Biochemist: The target is a plasmid stabilization protein from Flavobacteriales.

Target sequence: MKVLLSSIAKNDIKLLMRVFNAEEQHKDKYFLNDLKESIYKILNDSENTDIKSKEMQVYETENFPVQIHYLFEDNDCLFITAIFKSNN

Starting binder sequence: MSLPEILAKFYRGLRAARTPKEFAQALKDFYRALRDIPIPEPLYGVLLEVAQALHEGAQAGKPPAEILREVEGRFPDFFADVERWEREYKN

Modelled complex:
């Protein structure tokens, strides 16, 4: 399955990496790893959910206060639309 | 399609949405239109806040008209620009 990011999501990652690096040295790297693992879990769980669902969905990352907004598209694609820092 | 045209179309879709499904469709169309469009950094900041507010309203299960009214009230300068662009890029 192919993973694509919107232009908003790409900028969201850049912003969040700066935010977390400002909080603690190397926290941006930990965030990026957590994000990659979360995307892997979304892909892995697609067999147990409506993989054909075109509705927007949200995944809360485990180790960071971050929401991944995504949807599945027809051509075997995971489209990540936005990545927001959770309020608290 | 230019970013102002994309935003005008997005706003038109949000205003036309009567159900949560139609509201979500407007968001999906917007993100698809932006797939390969670079976003100037000055616009990204306000666009991030607007998008997040729209998603929060949808997650809270609010009616589309209520979500849009609340978000318009929070970002009046942004939506004034978008309304102008909607008139300029009227089909």

Structural biologist: Every structure and binding outcome here is a computed prediction, not a measurement.

Biochemist: What happens when binder Tyr31 goes to Asn?

Structural biologist: The calculation strongly disfavors it. Tyr31, on helix 2, rests against target Ile8, Met56, Phe79, Thr81 and Ala82, and with Asn the binder cannot be placed reliably. A small polar amide probably cannot cover that largely hydrophobic patch.

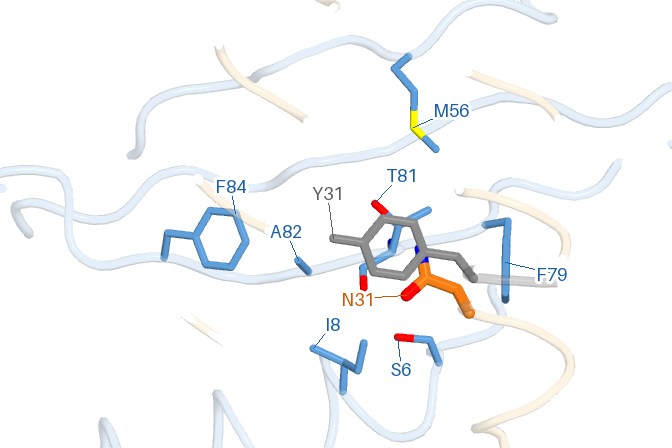
Tyr31 to Asn, with the old side chain gray, the new one orange and target residues, including Ile8, Met56 and Phe79, blue. Only one of the repeated predictions is pictured each time, with dashes for its possible hydrogen bonds; the description keeps to bonds found in a majority of the models.

Biochemist: What about Arg32 to Lys, Gln52 to Tyr and Gln59 to Leu together?

Structural biologist: That candidate ranks far worse than the template, our best design so far. In the template, Arg32 forms a salt bridge with target Glu73, while Gln52 lies against target Phe84 and hydrogen-bonds to the Lys85 backbone. The candidate gives no dependable structure, and no single mutation can be blamed.

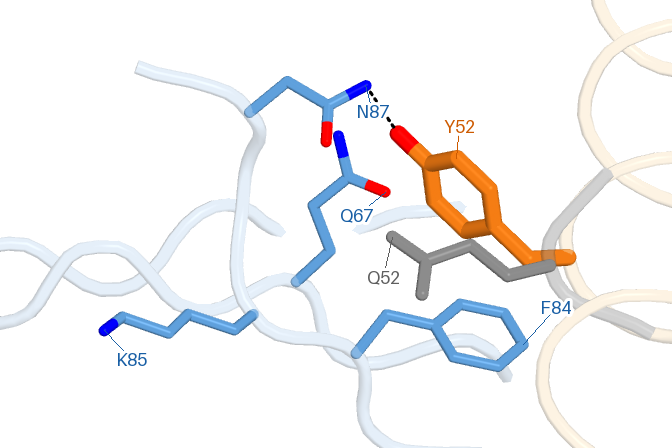
Gln52 to Tyr, near target Phe84, Lys85 and Asn87.

Biochemist: And Lys28 to Asn with Tyr31 to Leu?

Structural biologist: The pair is predicted to impair binding severely, leaving the binder's position uncertain. Leucine is hydrophobic but may not replace the broad tyrosine ring. Lys28 also contacts the target, so either change could matter.

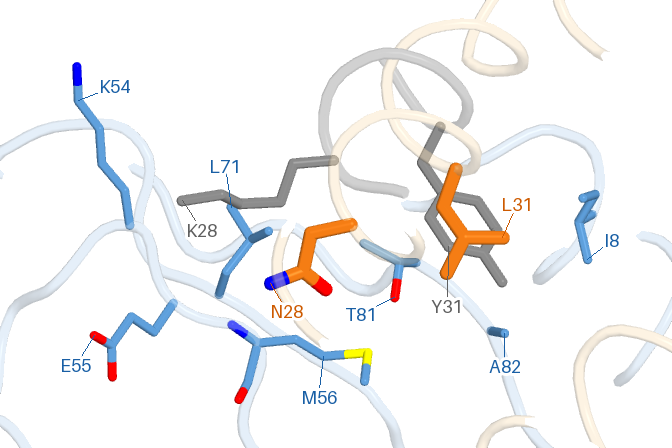
Lys28 to Asn and Tyr31 to Leu, with target Ile8, Lys54 and Met56.

Biochemist: How does Lys28 to Ser fare alone?

Structural biologist: It ranks worse. Lys28 runs along target Met56 and Leu71 and hydrogen-bonds to the Lys54 backbone. Serine is presumably too short for either job, though the modeled complex is too uncertain to show this.

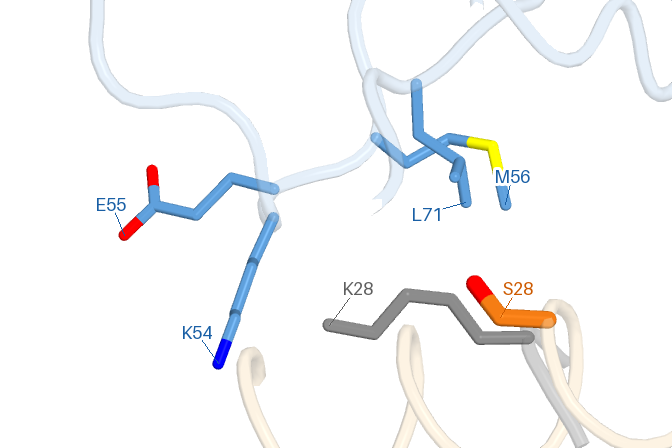
Lys28 to Ser, beside target Lys54, Met56 and Leu71.

Biochemist: What does the charge reversal Arg35 to Glu do?

Structural biologist: It is predicted to be highly deleterious, and no convincing complex emerges. Arg35, in the binder's loop, bonds to target Ser7 through its backbone. Glutamate could do the same, so that contact doesn't explain the result.

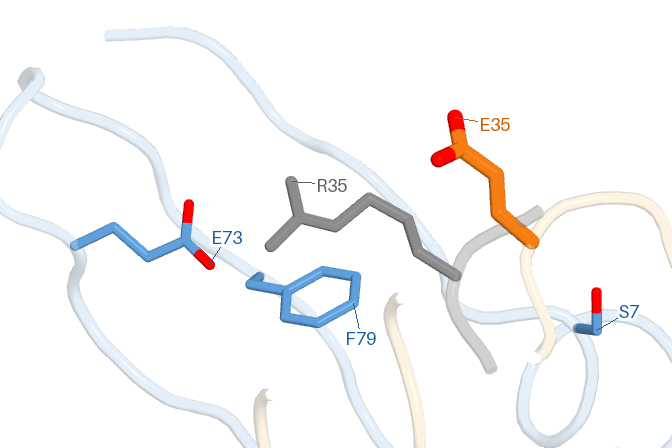
Arg35 to Glu, with target Ser7, Glu73 and Phe79.

Biochemist: And Leu48 to Arg, on helix 3?

Structural biologist: This is predicted to improve binding, and it becomes the template. Leucine touches target Phe84, whereas arginine lies against target Leu15. Its long chain offers nonpolar contact, and its charge may suit the nearby target Asp12.

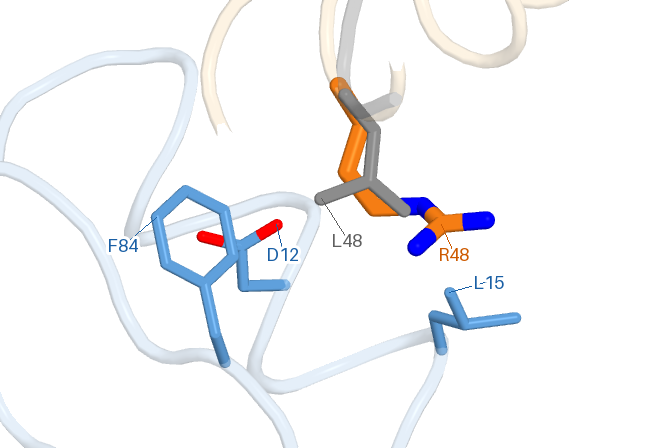
Leu48 to Arg, among target Asp12, Leu15 and Phe84.

Biochemist: From there, what about Phe30 to Arg, Leu47 to Pro and Ala51 to Ile?

Structural biologist: The trio ranks far worse and has no reliable placement. Binder Phe30 and Leu47 both sit against target Ile8. A charge beside that hydrophobic residue or a proline within helix 3 could each be damaging, but the effects aren't separated.

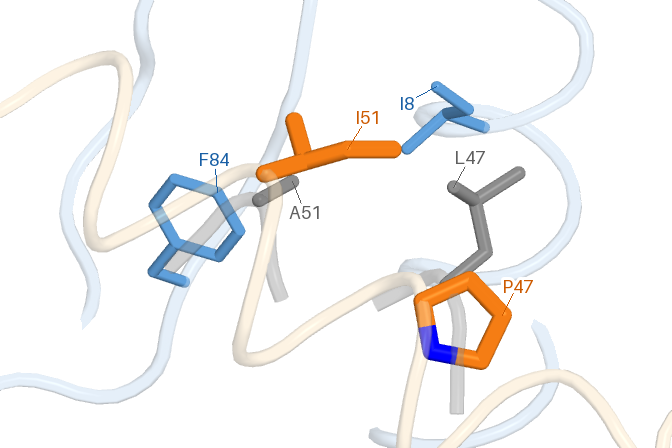
Leu47 to Pro and Ala51 to Ile, with target Ile8 and Phe84.

Biochemist: How about Ile39 to Leu?

Structural biologist: It is predicted to be neutral, so the template stays. Either loop residue nestles against target Ser7 and Ile8, suggesting that the exact branching matters little here.

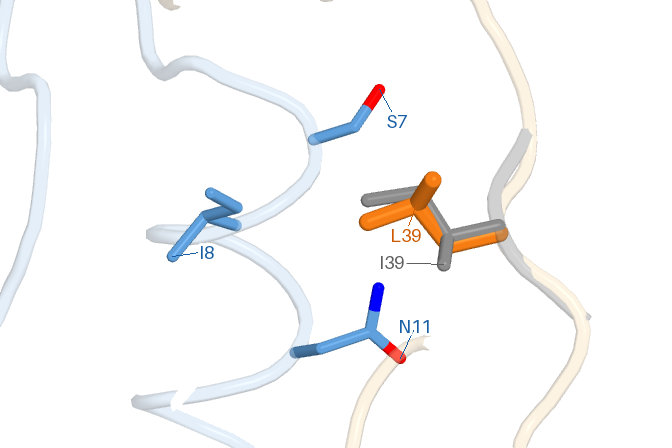
Ile39 to Leu, next to target Ser7, Ile8 and Asn11.

Biochemist: What comes of Lys28 to Glu, Gln52 to Tyr and Gln59 to Met?

Structural biologist: They are predicted to diminish binding sharply. Glu28 bonds to the backbone of target Met56 instead of Lys54. Tyr52 keeps target Phe84 and adds a hydrogen bond to Asn87, and Met59 settles against target Val58. These plausible contacts don't account for the drop.

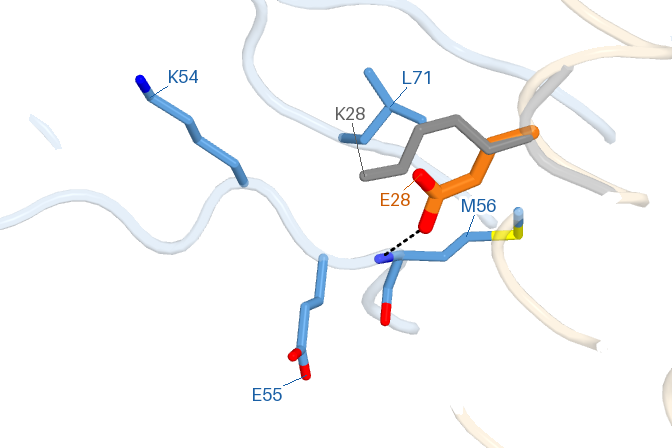
Lys28 to Glu, near target Lys54, Met56 and Leu71.

Biochemist: And His55 to Ala?

Structural biologist: The calculation disfavors it. The histidine ring on helix 3 spans target Met56, His69 and Phe84, while alanine only grazes His69. The lost coverage is the likely cost, even though binder Arg48 picks up target Phe84.

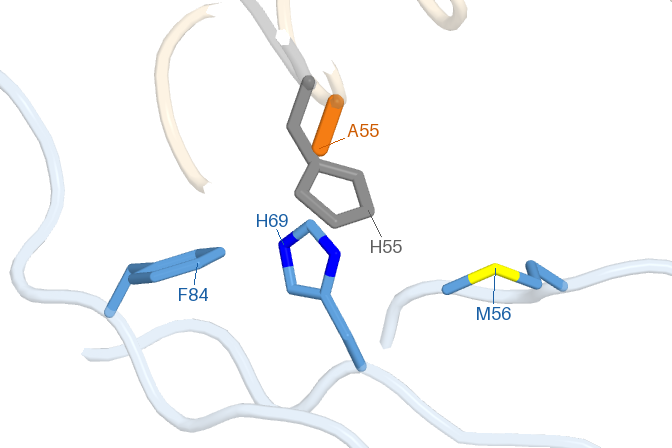
His55 to Ala, facing target Met56, His69 and Phe84.

Biochemist: What about its binder neighbor, Glu56 to Asn?

Structural biologist: The ranking is essentially unchanged, and Glu56 stays. Its hydrogen bond to target Asn87 dwindles to a passing touch with the shorter asparagine, so that bond appears to contribute little.

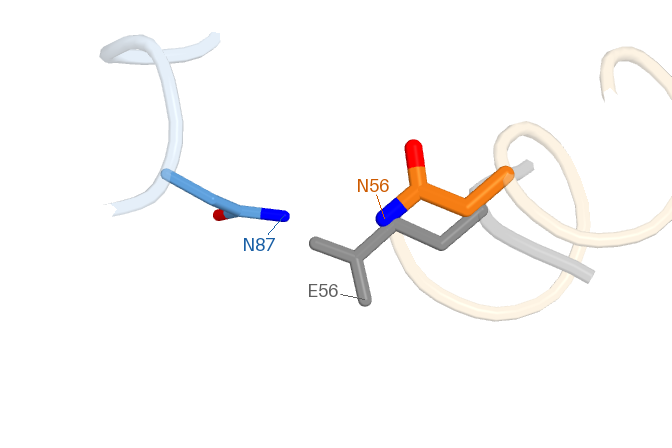
Glu56 to Asn, beside target Asn87.

Biochemist: How does Ala24 to Val rank?

Structural biologist: Worse than the template. Both residues, on helix 2, merely brush target Met56, so the contacts offer no clear reason.

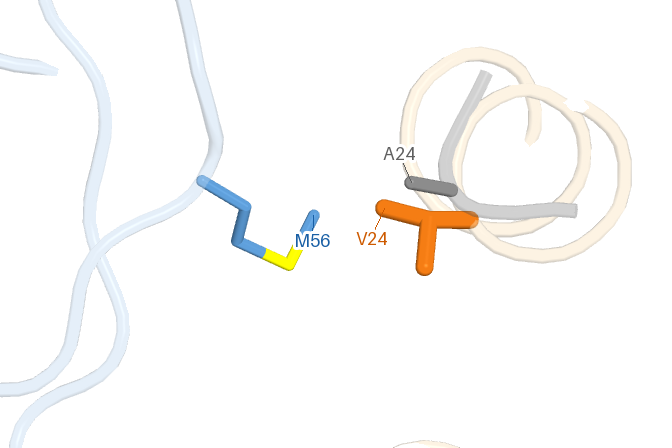
Ala24 to Val, near target Met56.

Biochemist: And Tyr44 to Thr?

Structural biologist: That is predicted to impair binding greatly. Tyr44 extends from helix 3 over target Asn11 and Asp12, hydrogen-bonding to both the side chain and backbone of Asp12. Threonine scarcely reaches Asn11, so a hydroxyl seems of little use without the ring's length. Elsewhere, binder Tyr31 loses target Ala82 and binder Arg35 loses target Phe79.

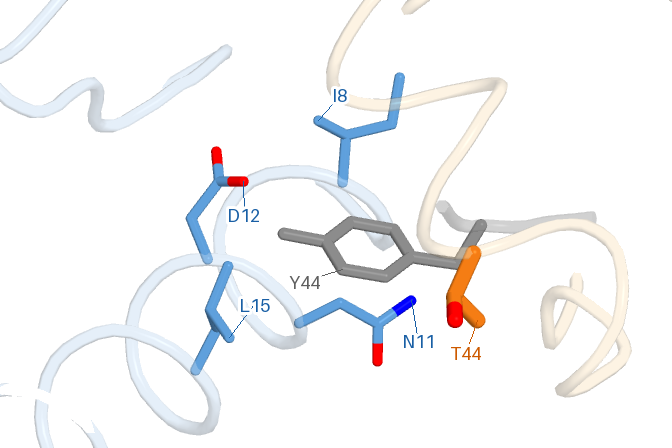
Tyr44 to Thr, with target Asn11, Asp12 and Leu15.

Biochemist: What do Gln25 to Arg and Ile37 to Val do?

Structural biologist: Together they are predicted to be neutral, and neither is kept. Position 25 makes no lasting target contact either way. Position 37 bonds to target Ser7 through its backbone, which valine preserves.

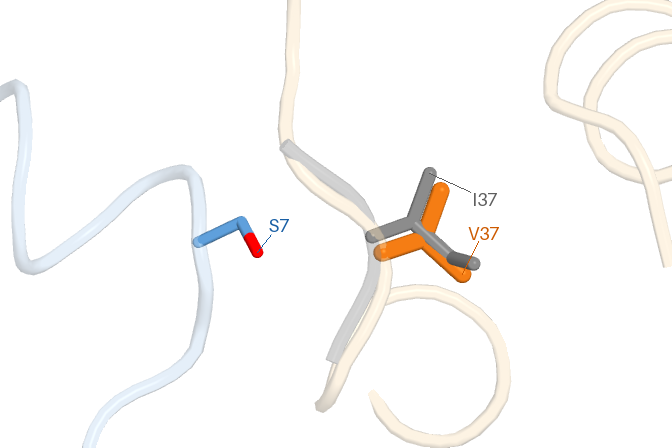
Ile37 to Val, beside target Ser7.

Biochemist: What about Arg32 to Gln with Ala51 to Leu?

Structural biologist: The calculation strongly favors this candidate, and both mutations enter the template. Gln32 trades the salt bridge with target Glu73 for a hydrogen bond and leans on target Phe79, while binder Arg35 takes over the salt bridge. Ala51 hardly reaches target Phe84, but Leu51 meets target Ile8, plausibly filling a hydrophobic gap. Binder Arg48 also gains target Phe84 and a bond to the Ile83 backbone. Neither mutation can be credited alone.

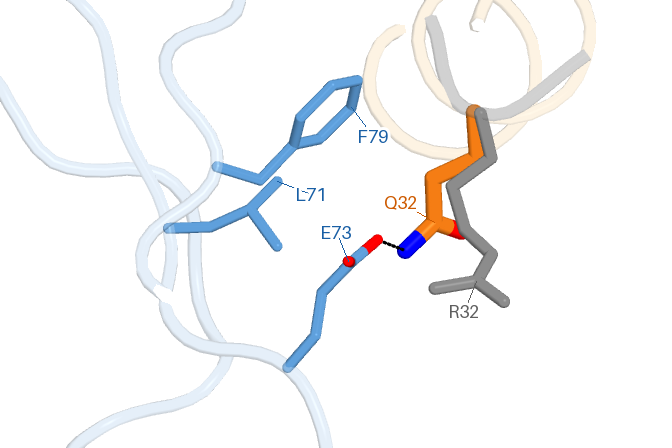
Arg32 to Gln, with target Leu71, Glu73 and Phe79.

Biochemist: And Leu34 to Ser, Asp36 to Gly and Gly45 to Leu?

Structural biologist: They are predicted to boost binding, and all are carried forward. Ser34 gives up target Ile8 but keeps its backbone bond to target Ser7. Gly36 gains a backbone bond to Ser7, perhaps because glycine lets the loop bend more freely, while binder Arg35 loses its own. Binder Phe30 now meets target Ile8, and Leu45 has no persistent target contact. The gain belongs to the set.

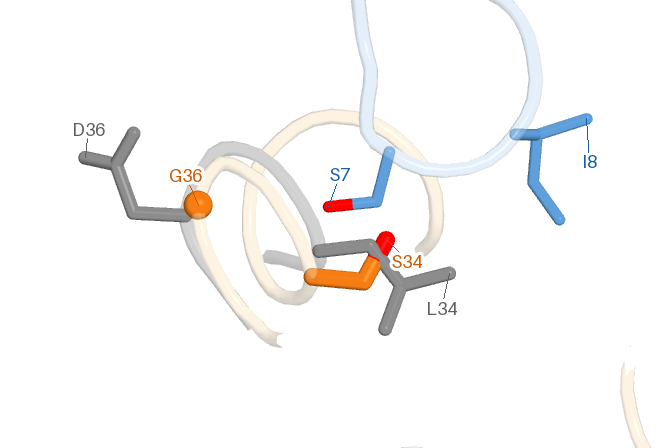
Leu34 to Ser and Asp36 to Gly, near target Ser7 and Ile8.

Biochemist: How does Glu41 to Thr fare?

Structural biologist: It ranks about level, so Glu41 remains. A salt bridge with target Arg18 disappears with nothing replacing it. Water competes for exposed charges, which may be why this pair seems dispensable.

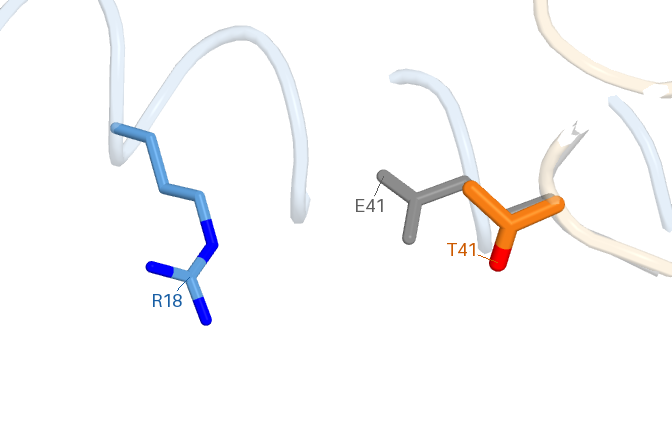
Glu41 to Thr, with target Arg18.

Biochemist: What about binder Tyr44 to Gln, Leu51 to Tyr and His55 to Ser?

Structural biologist: The combination is heavily disfavored and yields no trustworthy complex. It removes the rings covering target Asn11 and Leu15 on one side and Met56, His69 and Phe84 on the other. Tyr51 might also crowd target Ile8, though the individual costs are unknown.

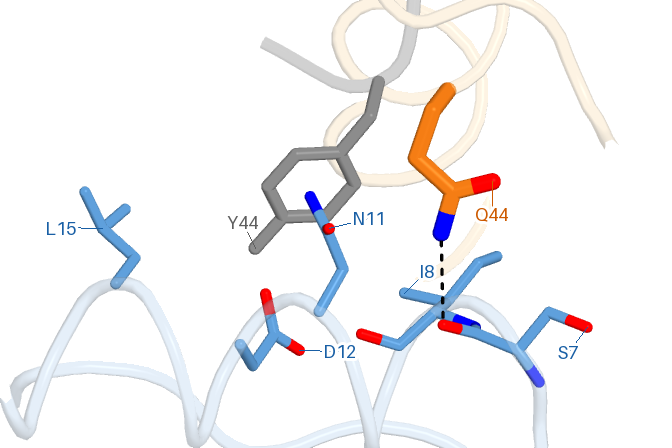
Tyr44 to Gln, among target Asn11, Asp12 and Leu15.

Biochemist: And Gln32 to Arg with Arg35 to Glu?

Structural biologist: That pair is predicted to be neutral, leaving the template as it is. Arg32 takes the salt bridge with target Glu73 back from position 35, and Glu35 lies against target Leu4 and Phe79. Glu35 is strongly disfavored in the starting binder, which also has Arg32, so its effect seems to depend on the other accumulated mutations.

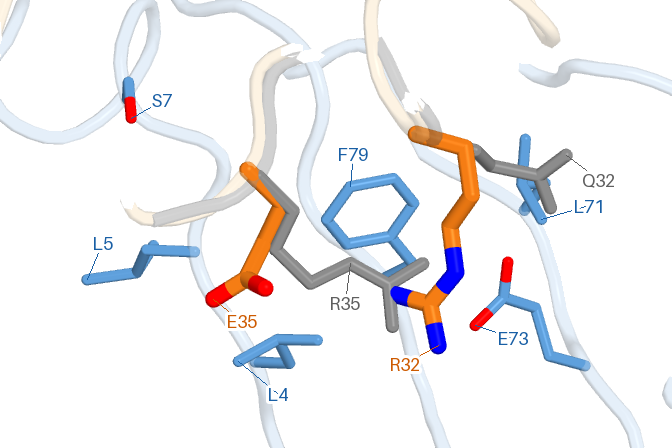
Gln32 to Arg and Arg35 to Glu, with target Leu4, Glu73 and Phe79.

Biochemist: Which design ranks best overall?

Structural biologist: The one carrying Arg32 to Gln, Leu34 to Ser, Asp36 to Gly, Gly45 to Leu, Leu48 to Arg and Ala51 to Leu. It ranks far better than the start, and its interface is predicted with confidence.

Its sequence is: MSLPEILAKFYRGLRAARTPKEFAQALKDFYQASRGIPIPEPLYLVLREVLQALHEGAQAGKPPAEILREVEGRFPDFFADVERWEREYKN

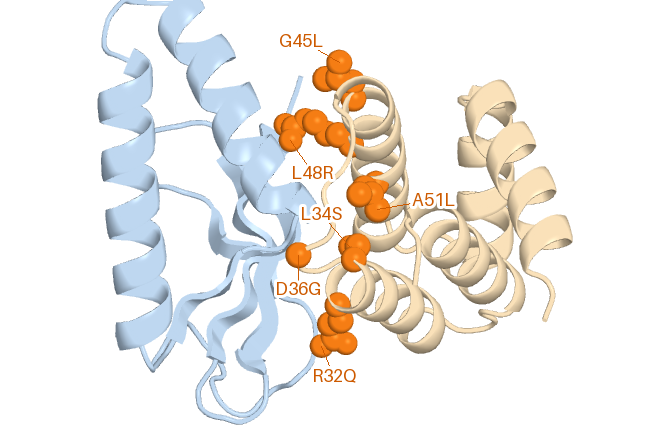
The whole final complex, with the target pale blue, the binder pale orange and side chains that differ from the start as orange spheres.

Biochemist: So what does this target want from a binder?

Structural biologist: The predictions favor large side chains at a few anchors. On helix 2, Tyr31 covers the hydrophobic patch around target Ile8, Met56 and Phe79, and the long Lys28 reaches the target's Lys54 backbone. On helix 3, Tyr44 supplies a ring and hydrogen bonds at target Asn11 and Asp12, and His55 lays a ring across target Met56, His69 and Phe84. Arginine is preferred to leucine at binder position 48, where it ends up pairing with target Asp12 beside Leu15 and Phe84.

The best design also surrounds target Ile8 with the binder's hydrophobic Phe30, Ile39, Leu47 and Leu51, offers backbone hydrogen bonds to target Ser7, and meets target Glu73 with an arginine, which can apparently sit at position 32 or 35. Support for these features comes mostly from combined mutations. The polar contacts of binder Glu41 and Glu56 look optional, and conservative swaps at 37 and 39 are tolerated.

The predictions disfavor shrinking binder positions 28, 31, 44 or 55, and putting valine at 24. They also counsel caution with glutamate at 35, and with proline, charge or a bulky tyrosine in the cluster around target Ile8.